Researcher: The target is a PadR-family transcription regulator from Bacillota, possibly just one domain of it, and the binder is a nanobody.

Target sequence: MAEKSSLSGNNIMLLLQLLSEKDMYGYEIMETLRERSENVFELKAGTLYPLLHSMELKKLLASYEQEAEGKKRKYYQITEEGRKQLATKKREWNEYSKAVTQIIGGTCYGTA

Starting nanobody: QVQLVESGGGVVQPGRSLRLSCAASGFTFSYHTMGWYRQAPGKQRELVASIGGSGYYTNYADSVKGRFTISRDNSKNTMYLQMNSLKPEDTAVYYCATRVAEGEIGKQYWGQGTQVTVSS

Computed backbone of the complex, before any changes:
């Protein structure tokens, strides 16, 4: 329930992070996410593209077409609003993961 | 009011070197991938090299790999292209470029260009 919702929100954070590093097209995003997470996170086209479209509507991403290898590809680019959202989501994730660790891992006392 | 201003072009003999600079303003330079493009007479403009906002990611056209090096100095809002072992085929107008998001569209911006001529 909350776990499923958190995983959905984490996908947006992960995509914003990748796109903060460079502009990418859809297949490149899928491969980069899988490689960087060592296969922990995998978004198929049927999930990825509707999510990217939603992020465009929320003004988190812009896009453009660019020819590569004789094909036009749609590249995605993070916006200033996307960078603000990324910062917020990272902060929320840090707070969430700390709380989980306090319950399952036992200690954060050494850091305070 | 994105502005990109190239400099450093000139006429050189084959085998020599040139260093191009691109001074940027009007956007957050360190957030943006930058590119060098070139256009020879009668040819389409082509990507030569690109560099991500932090400088970590770089990409080169096959025709220039090993000879050209792209770099950036985010403290000076400047991108560079070091061009070594120049060939007559490298003769072109070289353009600095970037894409800046304006609403839903990543809009392409270009500098005025700087001429590089490799004559033999």
């Amino acid at each position: 329930m909350a776990e499923k919702s958190s995983l959905s929100g984490n996908n947006i954070m992960l995509l914003l992070q990748l796109l903060s590093e460079k502009d990418m097209y859809g297949y490149e995003i899928m491969e980069t996410l899988r490689e960087r997470s060592e296969n922990v996170f995998e978004l198929k086209a049927g999930t990825l593209y509707p999510l990217l479209h939603s992020m465009e509507l929320k003004k988190l991403l812009a896009s453009y077409e660019q020819e590569a290898e004789g094909k036009k590809r749609k590249y995605y680019q993070i916006t200033e609003e996307g960078r603000k959202q990324l910062a917020t989501k990272k902060r929320e994730w840090n707070e969430y993961s700390k709380a989980v660790t306090q319950i399952i891992g036992g200690t954060c006392y050494g850091t305070a | 009011q994105v502005q990109l201003v190239e400099s450093g072009g000139g006429v050189v003999q084959p085998g020599r070197s040139l260093r191009l600079s691109c001074a940027a303003s009007g956007f957050t330079f360190s957030y943006h991938t930058m590119g060098w493009y070139r256009q020879a007479p009668g040819k389409q403009r082509e990507l030569v090299a690109s560099i991500g906002g932090s400088g970590y990611y770089t990409n080169y056209a096959d025709s220039v790999k090993g000879r050209f090096t792209i770099s950036r100095d985010n403290s000076k809002n400047t991108m560079y292209l070091q061009m070594n072992s120049l060939k007559p085929e490298d003769t072109a107008v070289y353009y600095c470029a970037t894409r800046v998001a304006e609403g839903e569209i990543g809009k392409q911006y270009w500098g005025q260009g700087t001429q590089v001529t490799v004559s033999s």

How does this design sit?

Modeller: The structures are model-generated, and every effect on binding is predicted from them, not measured. Numbering runs sequentially along each chain, without an antibody scheme.

In CDR1, Tyr31 lies against the target's Glu80 and helical Arg83, with a backbone hydrogen bond to the latter. In CDR2, Tyr57 rests on target Glu21 and Lys22. CDR3 meets the target's strands: Arg99 leans on target Tyr64, the backbones of Arg99 and Ala101 bond to target Gln77, and Glu104 and Gly106 pair backbone to backbone with target Ser63. Each mutant is built on and compared with the incumbent, the best design so far.

Researcher: What does Arg99 to Ile do in CDR3?

Modeller: It ranks far lower than the start. Arginine supplies contacts with target Tyr64 and Gln77, while the mutant has no reliable pose. A short, branched hydrocarbon may be a poor substitute for a flat, polar group beside that ring.

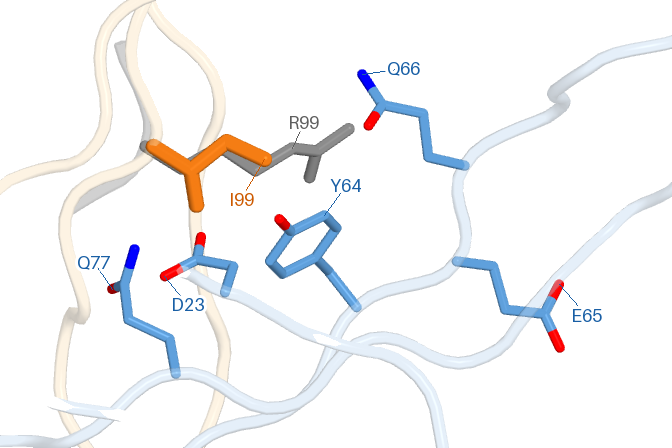
Arg99 to Ile, with the old side chain gray, the new one orange, and target residues including Tyr64 and Gln77 blue. Only one of the repeated predictions is pictured each time, with dashes for its possible hydrogen bonds; the text follows the consensus of the predictions, so the two can differ.

Researcher: And Ala101 to Ser, in the same loop?

Modeller: The ranking hardly moves, so the start stays. Alanine's backbone bond to target Gln77 gives way to serine packing there and bonding to the backbone of target Ile78. The binder gains contacts with target Asp23 and Thr32 but loses those with Glu80 and Ser63, perhaps an even trade.

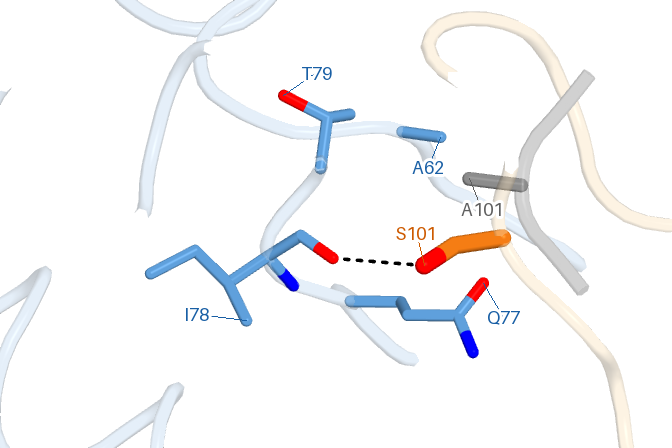
Ala101 to Ser beside target Gln77, Ile78 and Thr79.

Researcher: What about Ala101 to Ile?

Modeller: That scores far above the start and becomes the incumbent. In place of alanine's backbone bond, isoleucine lies against target Gln77 and Thr79. The pose shifts: binder Thr33 now touches target Asp23 and bonds to its side chain and backbone, while the contacts with target Glu80 and Ser63 go. Serine brings a similar exchange without benefit, so the larger nonpolar surface probably matters.

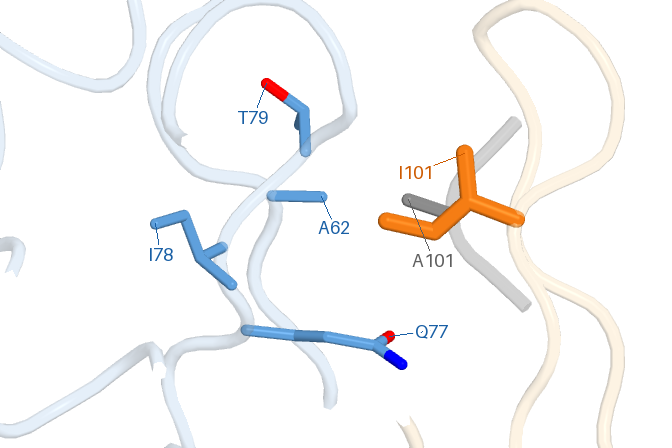
Ala101 to Ile with target Ala62, Gln77 and Thr79.

Researcher: How does Tyr57 to Gln fare in CDR2?

Modeller: It ranks lower. In the incumbent, the tyrosine spans target Glu21, Lys22, Met24 and Thr32 and hydrogen-bonds to Arg36. Glutamine bonds to Glu21 and touches Lys22 but misses the rest. A polar amide may suit this partly nonpolar patch less well.

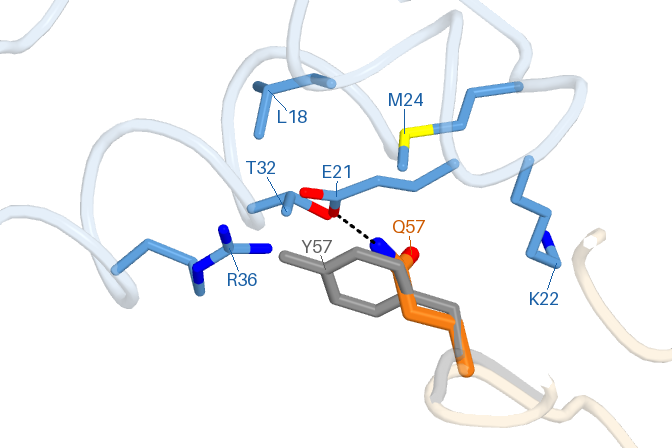
Tyr57 to Gln among target Glu21, Lys22, Met24, Thr32 and Arg36.

Researcher: Suppose Ser50 to Gln in CDR2 comes with Gln108 to Asn in CDR3.

Modeller: The pair scores about level with the incumbent and is not kept. Ser50 only grazes target Lys22; Gln50 hydrogen-bonds to it, but binder Asn59 loses its own bond to that lysine. The shorter Asn108 gives up a faint contact with target Gln66. One bond seems simply to replace another.

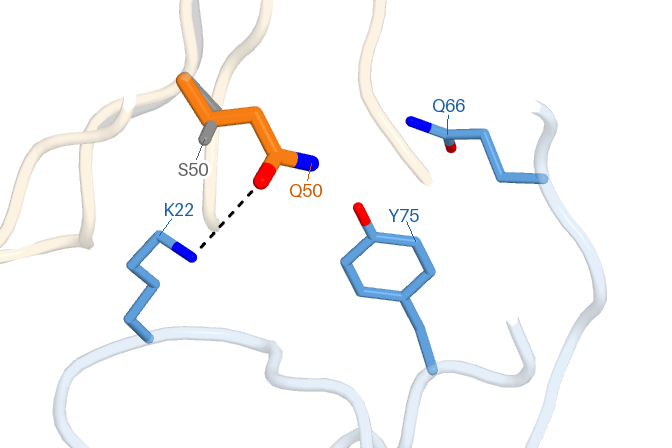
Ser50 to Gln, shown with target Lys22, Gln66 and Tyr75.

Researcher: What happens with Tyr31 to Arg in CDR1?

Modeller: It scores far below the incumbent. Tyrosine lies against target Arg83 and bonds to it through the backbone, whereas the mutant cannot be placed with confidence. An aromatic ring is a good partner for arginine, and a second positive charge could be repelled.

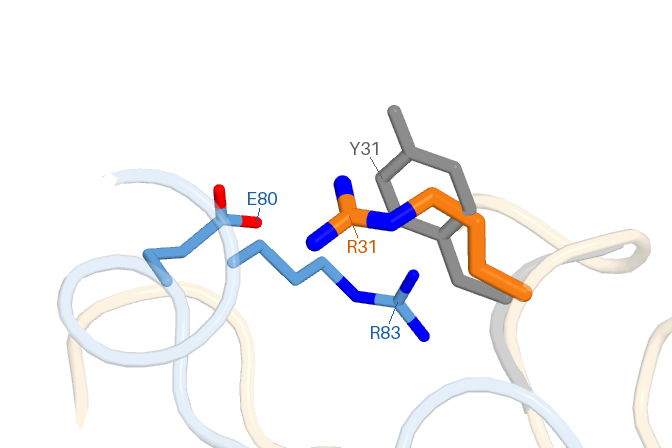
Tyr31 to Arg, laid onto the earlier design's pose, with target Glu80 and Arg83.

Researcher: And the opposite charge, Tyr31 to Asp?

Modeller: This also ranks far lower, with no dependable pose. Aspartate could in principle pair with target Arg83, but it lacks the broad face that tyrosine lays against it. Since both charges fare badly, loss of the ring is the likelier shared cause.

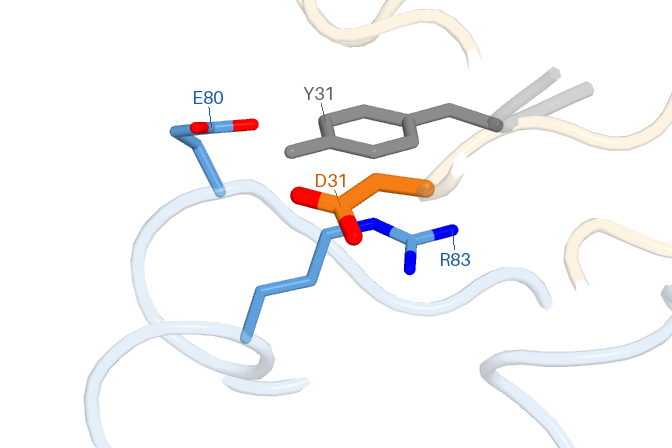
Tyr31 to Asp near target Glu80 and Arg83.

Researcher: Back in CDR2, what does Tyr57 to Leu give?

Modeller: Roughly a tie, so tyrosine stays. Of the ring's contacts, leucine keeps only target Lys22, and binder Asn59 loses its bond to that residue. The contacts don't explain why this costs so little. Set beside glutamine, it hints that nonpolar character counts here.

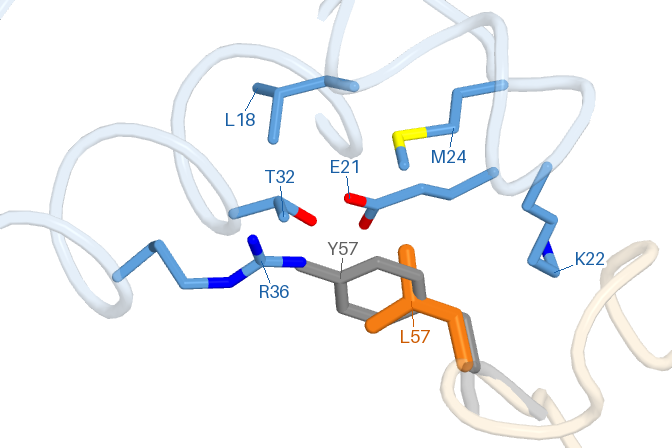
Tyr57 to Leu with target Glu21, Lys22, Met24 and Thr32.

Researcher: How about Thr33 to Asn in CDR1?

Modeller: The mutant ranks far below the incumbent. Threonine fits against target Asp23 and bonds to both its backbone and side chain; with asparagine, no convincing arrangement emerges. Asparagine can hydrogen-bond too, so the reach and shape of threonine appear to matter.

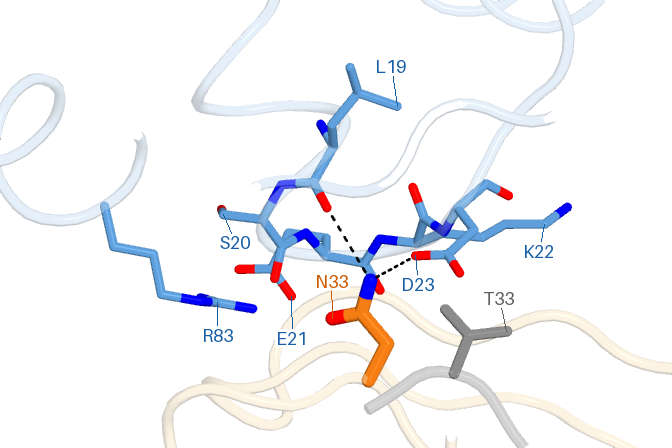
Thr33 to Asn beside target Glu21, Lys22 and Asp23.

Researcher: And Ser50 to Ala in CDR2?

Modeller: It scores about the same, and serine is retained. Either residue only brushes target Lys22, which suggests the hydroxyl contributes little in this design.

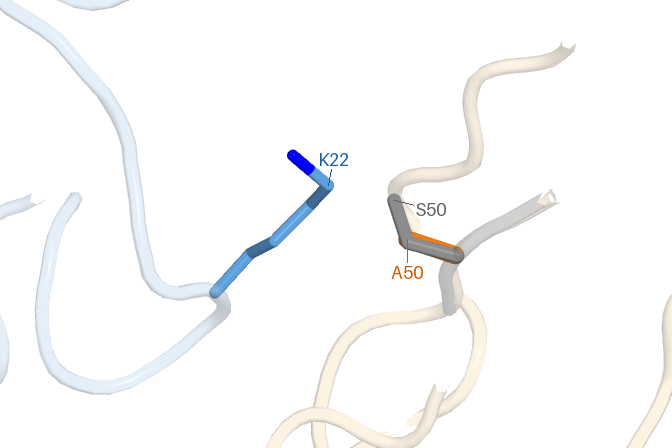
Ser50 to Ala next to target Lys22.

Researcher: What does Gly53 to Pro do in that loop?

Modeller: It ranks much lower. Glycine makes a backbone-to-backbone hydrogen bond with target Glu21, and the proline mutant's placement is uncertain. Proline has no amide hydrogen and restricts the backbone, either of which could disrupt that pairing.

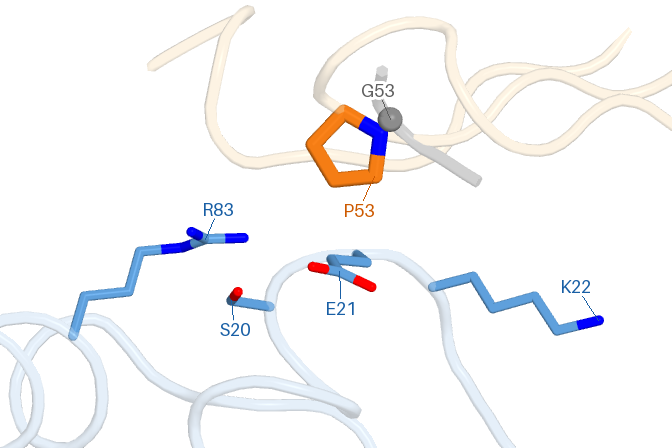
Gly53 to Pro with target Ser20, Glu21 and Lys22.

Researcher: Where does Tyr57 to Glu land?

Modeller: It scores far below the incumbent. Tyrosine's spread of contacts, from target Glu21 to Arg36, gives way to no trustworthy pose. Glutamate removes nonpolar surface and would put negative charge near Glu21, which may be why it fares worse than glutamine.

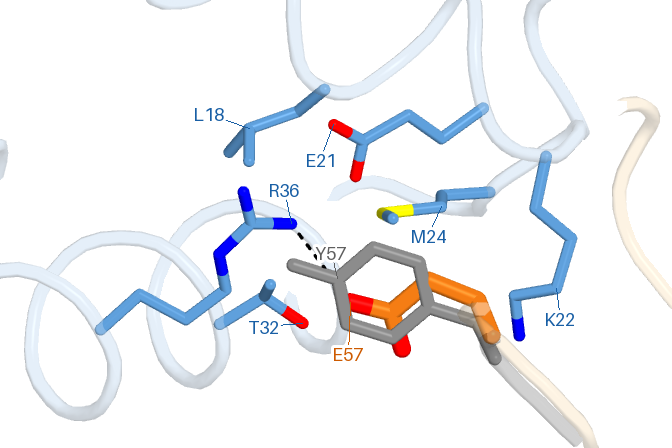
Tyr57 to Glu among target Glu21, Lys22, Met24 and Arg36.

Researcher: Take Gly53 to Ile together with Tyr57 to Gly.

Modeller: Together they rank far lower. The incumbent uses these positions for the backbone bond to target Glu21 and for covering the patch around Met24, and the mutant finds no settled position. Crowding at 53 or removal of the ring at 57 could be responsible; the pair cannot tell us which.

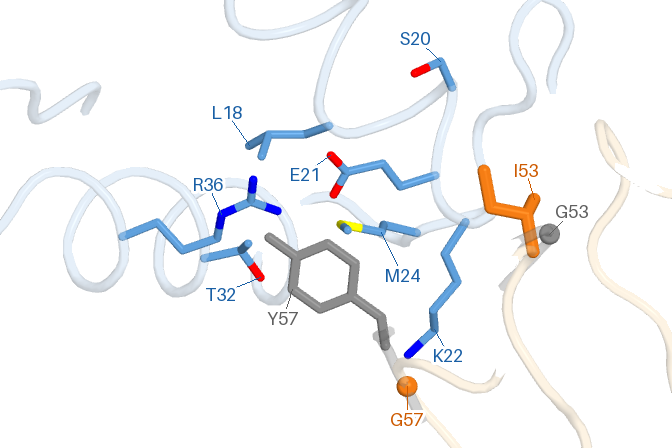
Gly53 to Ile and Tyr57 to Gly with target Glu21, Lys22, Met24 and Arg36.

Researcher: What about the neighbouring Gly52 to Leu?

Modeller: That scores far below the incumbent. Glycine sits just within reach of target Glu21 and Lys22, and with leucine the complex is not reliably placed. A lightly touching glycine need not mark spare room: it may be what lets the loop approach so closely.

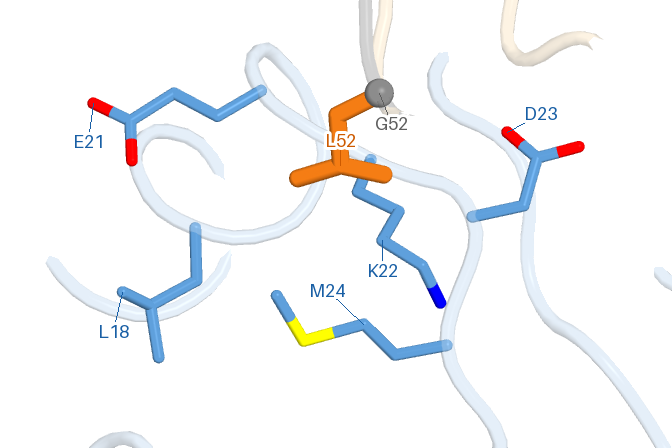
Gly52 to Leu, overlaid on the earlier design's pose, with target Glu21, Lys22 and Asp23.

Researcher: How do Gly53 to Ala in CDR2 and Arg99 to His in CDR3 do together?

Modeller: They rank higher, and both join Ile101 in the new incumbent. Alanine keeps the backbone bond to target Glu21 and adds packing against it. Histidine, like arginine, rests on target Tyr64 and bonds through its backbone to Gln77.

Elsewhere, binder Gly106 regains its bond to target Ser63, and binder Asp62 is no longer close to the like-charged target Glu69, though binder Thr33 loses its bond to the side chain of target Asp23. A methyl group and a flat ring both seem to fit, but neither replacement can be credited alone.

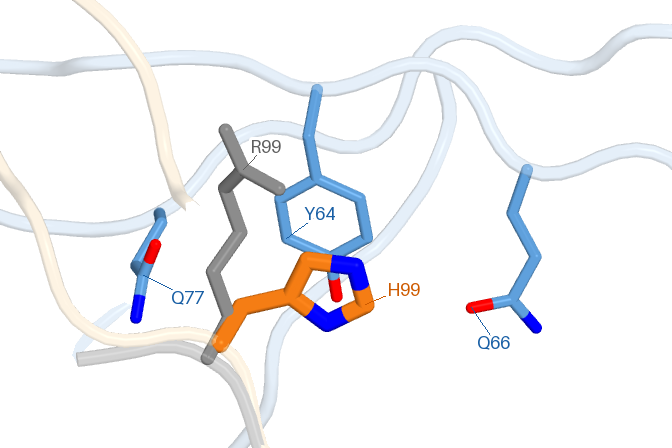
Arg99 to His beside target Tyr64, Gln66 and Gln77.

Researcher: And Gly106 to Pro in CDR3?

Modeller: It scores above the incumbent and is carried forward. Glycine's backbone bond to target Ser63 is exchanged for a proline ring lying against Ala62 and Tyr64 on the same strand. The binder's framework Tyr37 now meets target Gln66, and its Glu104 meets target Lys59, although its Asp62 is again near target Glu69. Nonpolar packing, and perhaps a stiffer loop, seem to outweigh the lost bond.

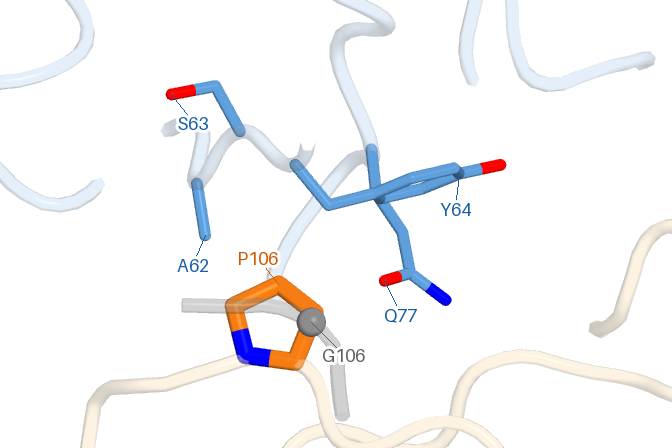
Gly106 to Pro with target Ala62, Ser63 and Tyr64.

Researcher: What comes of Tyr31 to Asp combined with Pro106 to Ile?

Modeller: The combination ranks far lower. It removes the rings lying against target Arg83 and against Ala62 and Tyr64, and yields no credible pose. Asp31 alone is very damaging in an earlier incumbent, so this says little about isoleucine at 106.

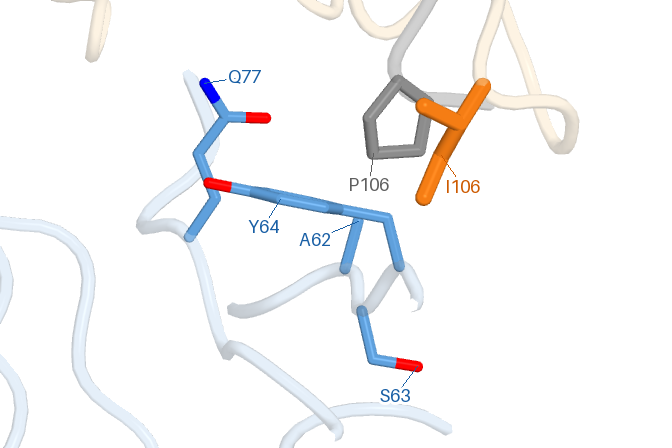
Pro106 to Ile near target Ala62, Ser63 and Tyr64.

Researcher: How does Ser50 to Tyr compare in CDR2?

Modeller: It scores far below the incumbent, in which serine now hydrogen-bonds to target Lys22. How the mutant would sit is unresolved. Alanine and glutamine are tolerated in earlier mutants, so the bulk of a rigid ring is a more plausible problem than the missing bond.

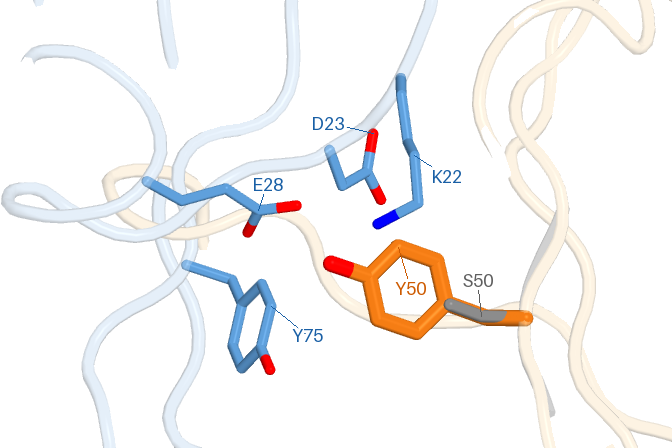
Ser50 to Tyr, placed on the earlier design's pose, with target Lys22, Asp23, Glu28 and Tyr75.

Researcher: And His99 to Leu in CDR3?

Modeller: Leucine ranks far lower. Histidine holds contacts with target Tyr64 and Gln77, while this mutant has no well-defined placement. It echoes isoleucine at this position, suggesting a preference for flat, polar groups over branched hydrocarbons.

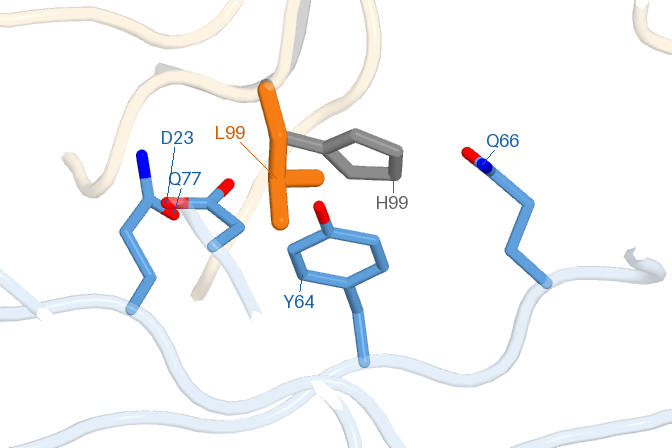
His99 to Leu with target Asp23, Tyr64, Gln66 and Gln77.

Researcher: Which design ranks highest overall?

Modeller: The one carrying Gly53 to Ala, Arg99 to His, Ala101 to Ile and Gly106 to Pro. It scores far above the start and its predicted interface is confident, though whether it really binds is unknown.

Its sequence: QVQLVESGGGVVQPGRSLRLSCAASGFTFSYHTMGWYRQAPGKQRELVASIGASGYYTNYADSVKGRFTISRDNSKNTMYLQMNSLKPEDTAVYYCATHVIEGEIPKQYWGQGTQVTVSS

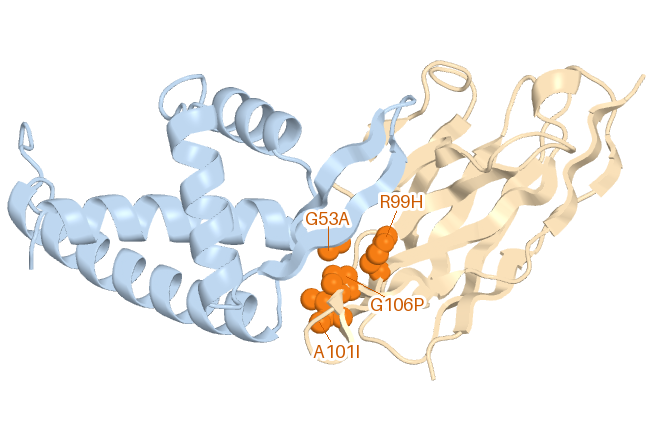
The whole final complex, with the target pale blue, the binder pale orange and the side chains that differ from the start as orange spheres.

Researcher: So what does this target want from a binder?

Modeller: Along the target's strands, the predictions favor nonpolar packing from CDR3: isoleucine at 101 against target Gln77 and the adjoining Thr79, and proline at 106 against target Ala62 and Tyr64. At binder position 99, they favor histidine or arginine beside that tyrosine.

Around target Glu21 to Asp23, they favor a close fit of small binder residues: threonine at 33, glycine at 52, and alanine or glycine at 53 with its backbone bond intact. Binder position 31 does best with its tyrosine against target Arg83, while 57 takes tyrosine or leucine. Supporting these in the top design are hydrogen bonds from binder Ser50 and Asn59 to target Lys22 and from binder Tyr37 to target Gln66, plus a salt bridge from binder Glu104 to target Lys59.

On the binder, the predictions argue against a charged residue at 31, asparagine at 33, a large ring at 50, bulk at 52, proline at 53, glutamine or especially glutamate at 57, and branched hydrocarbons at 99.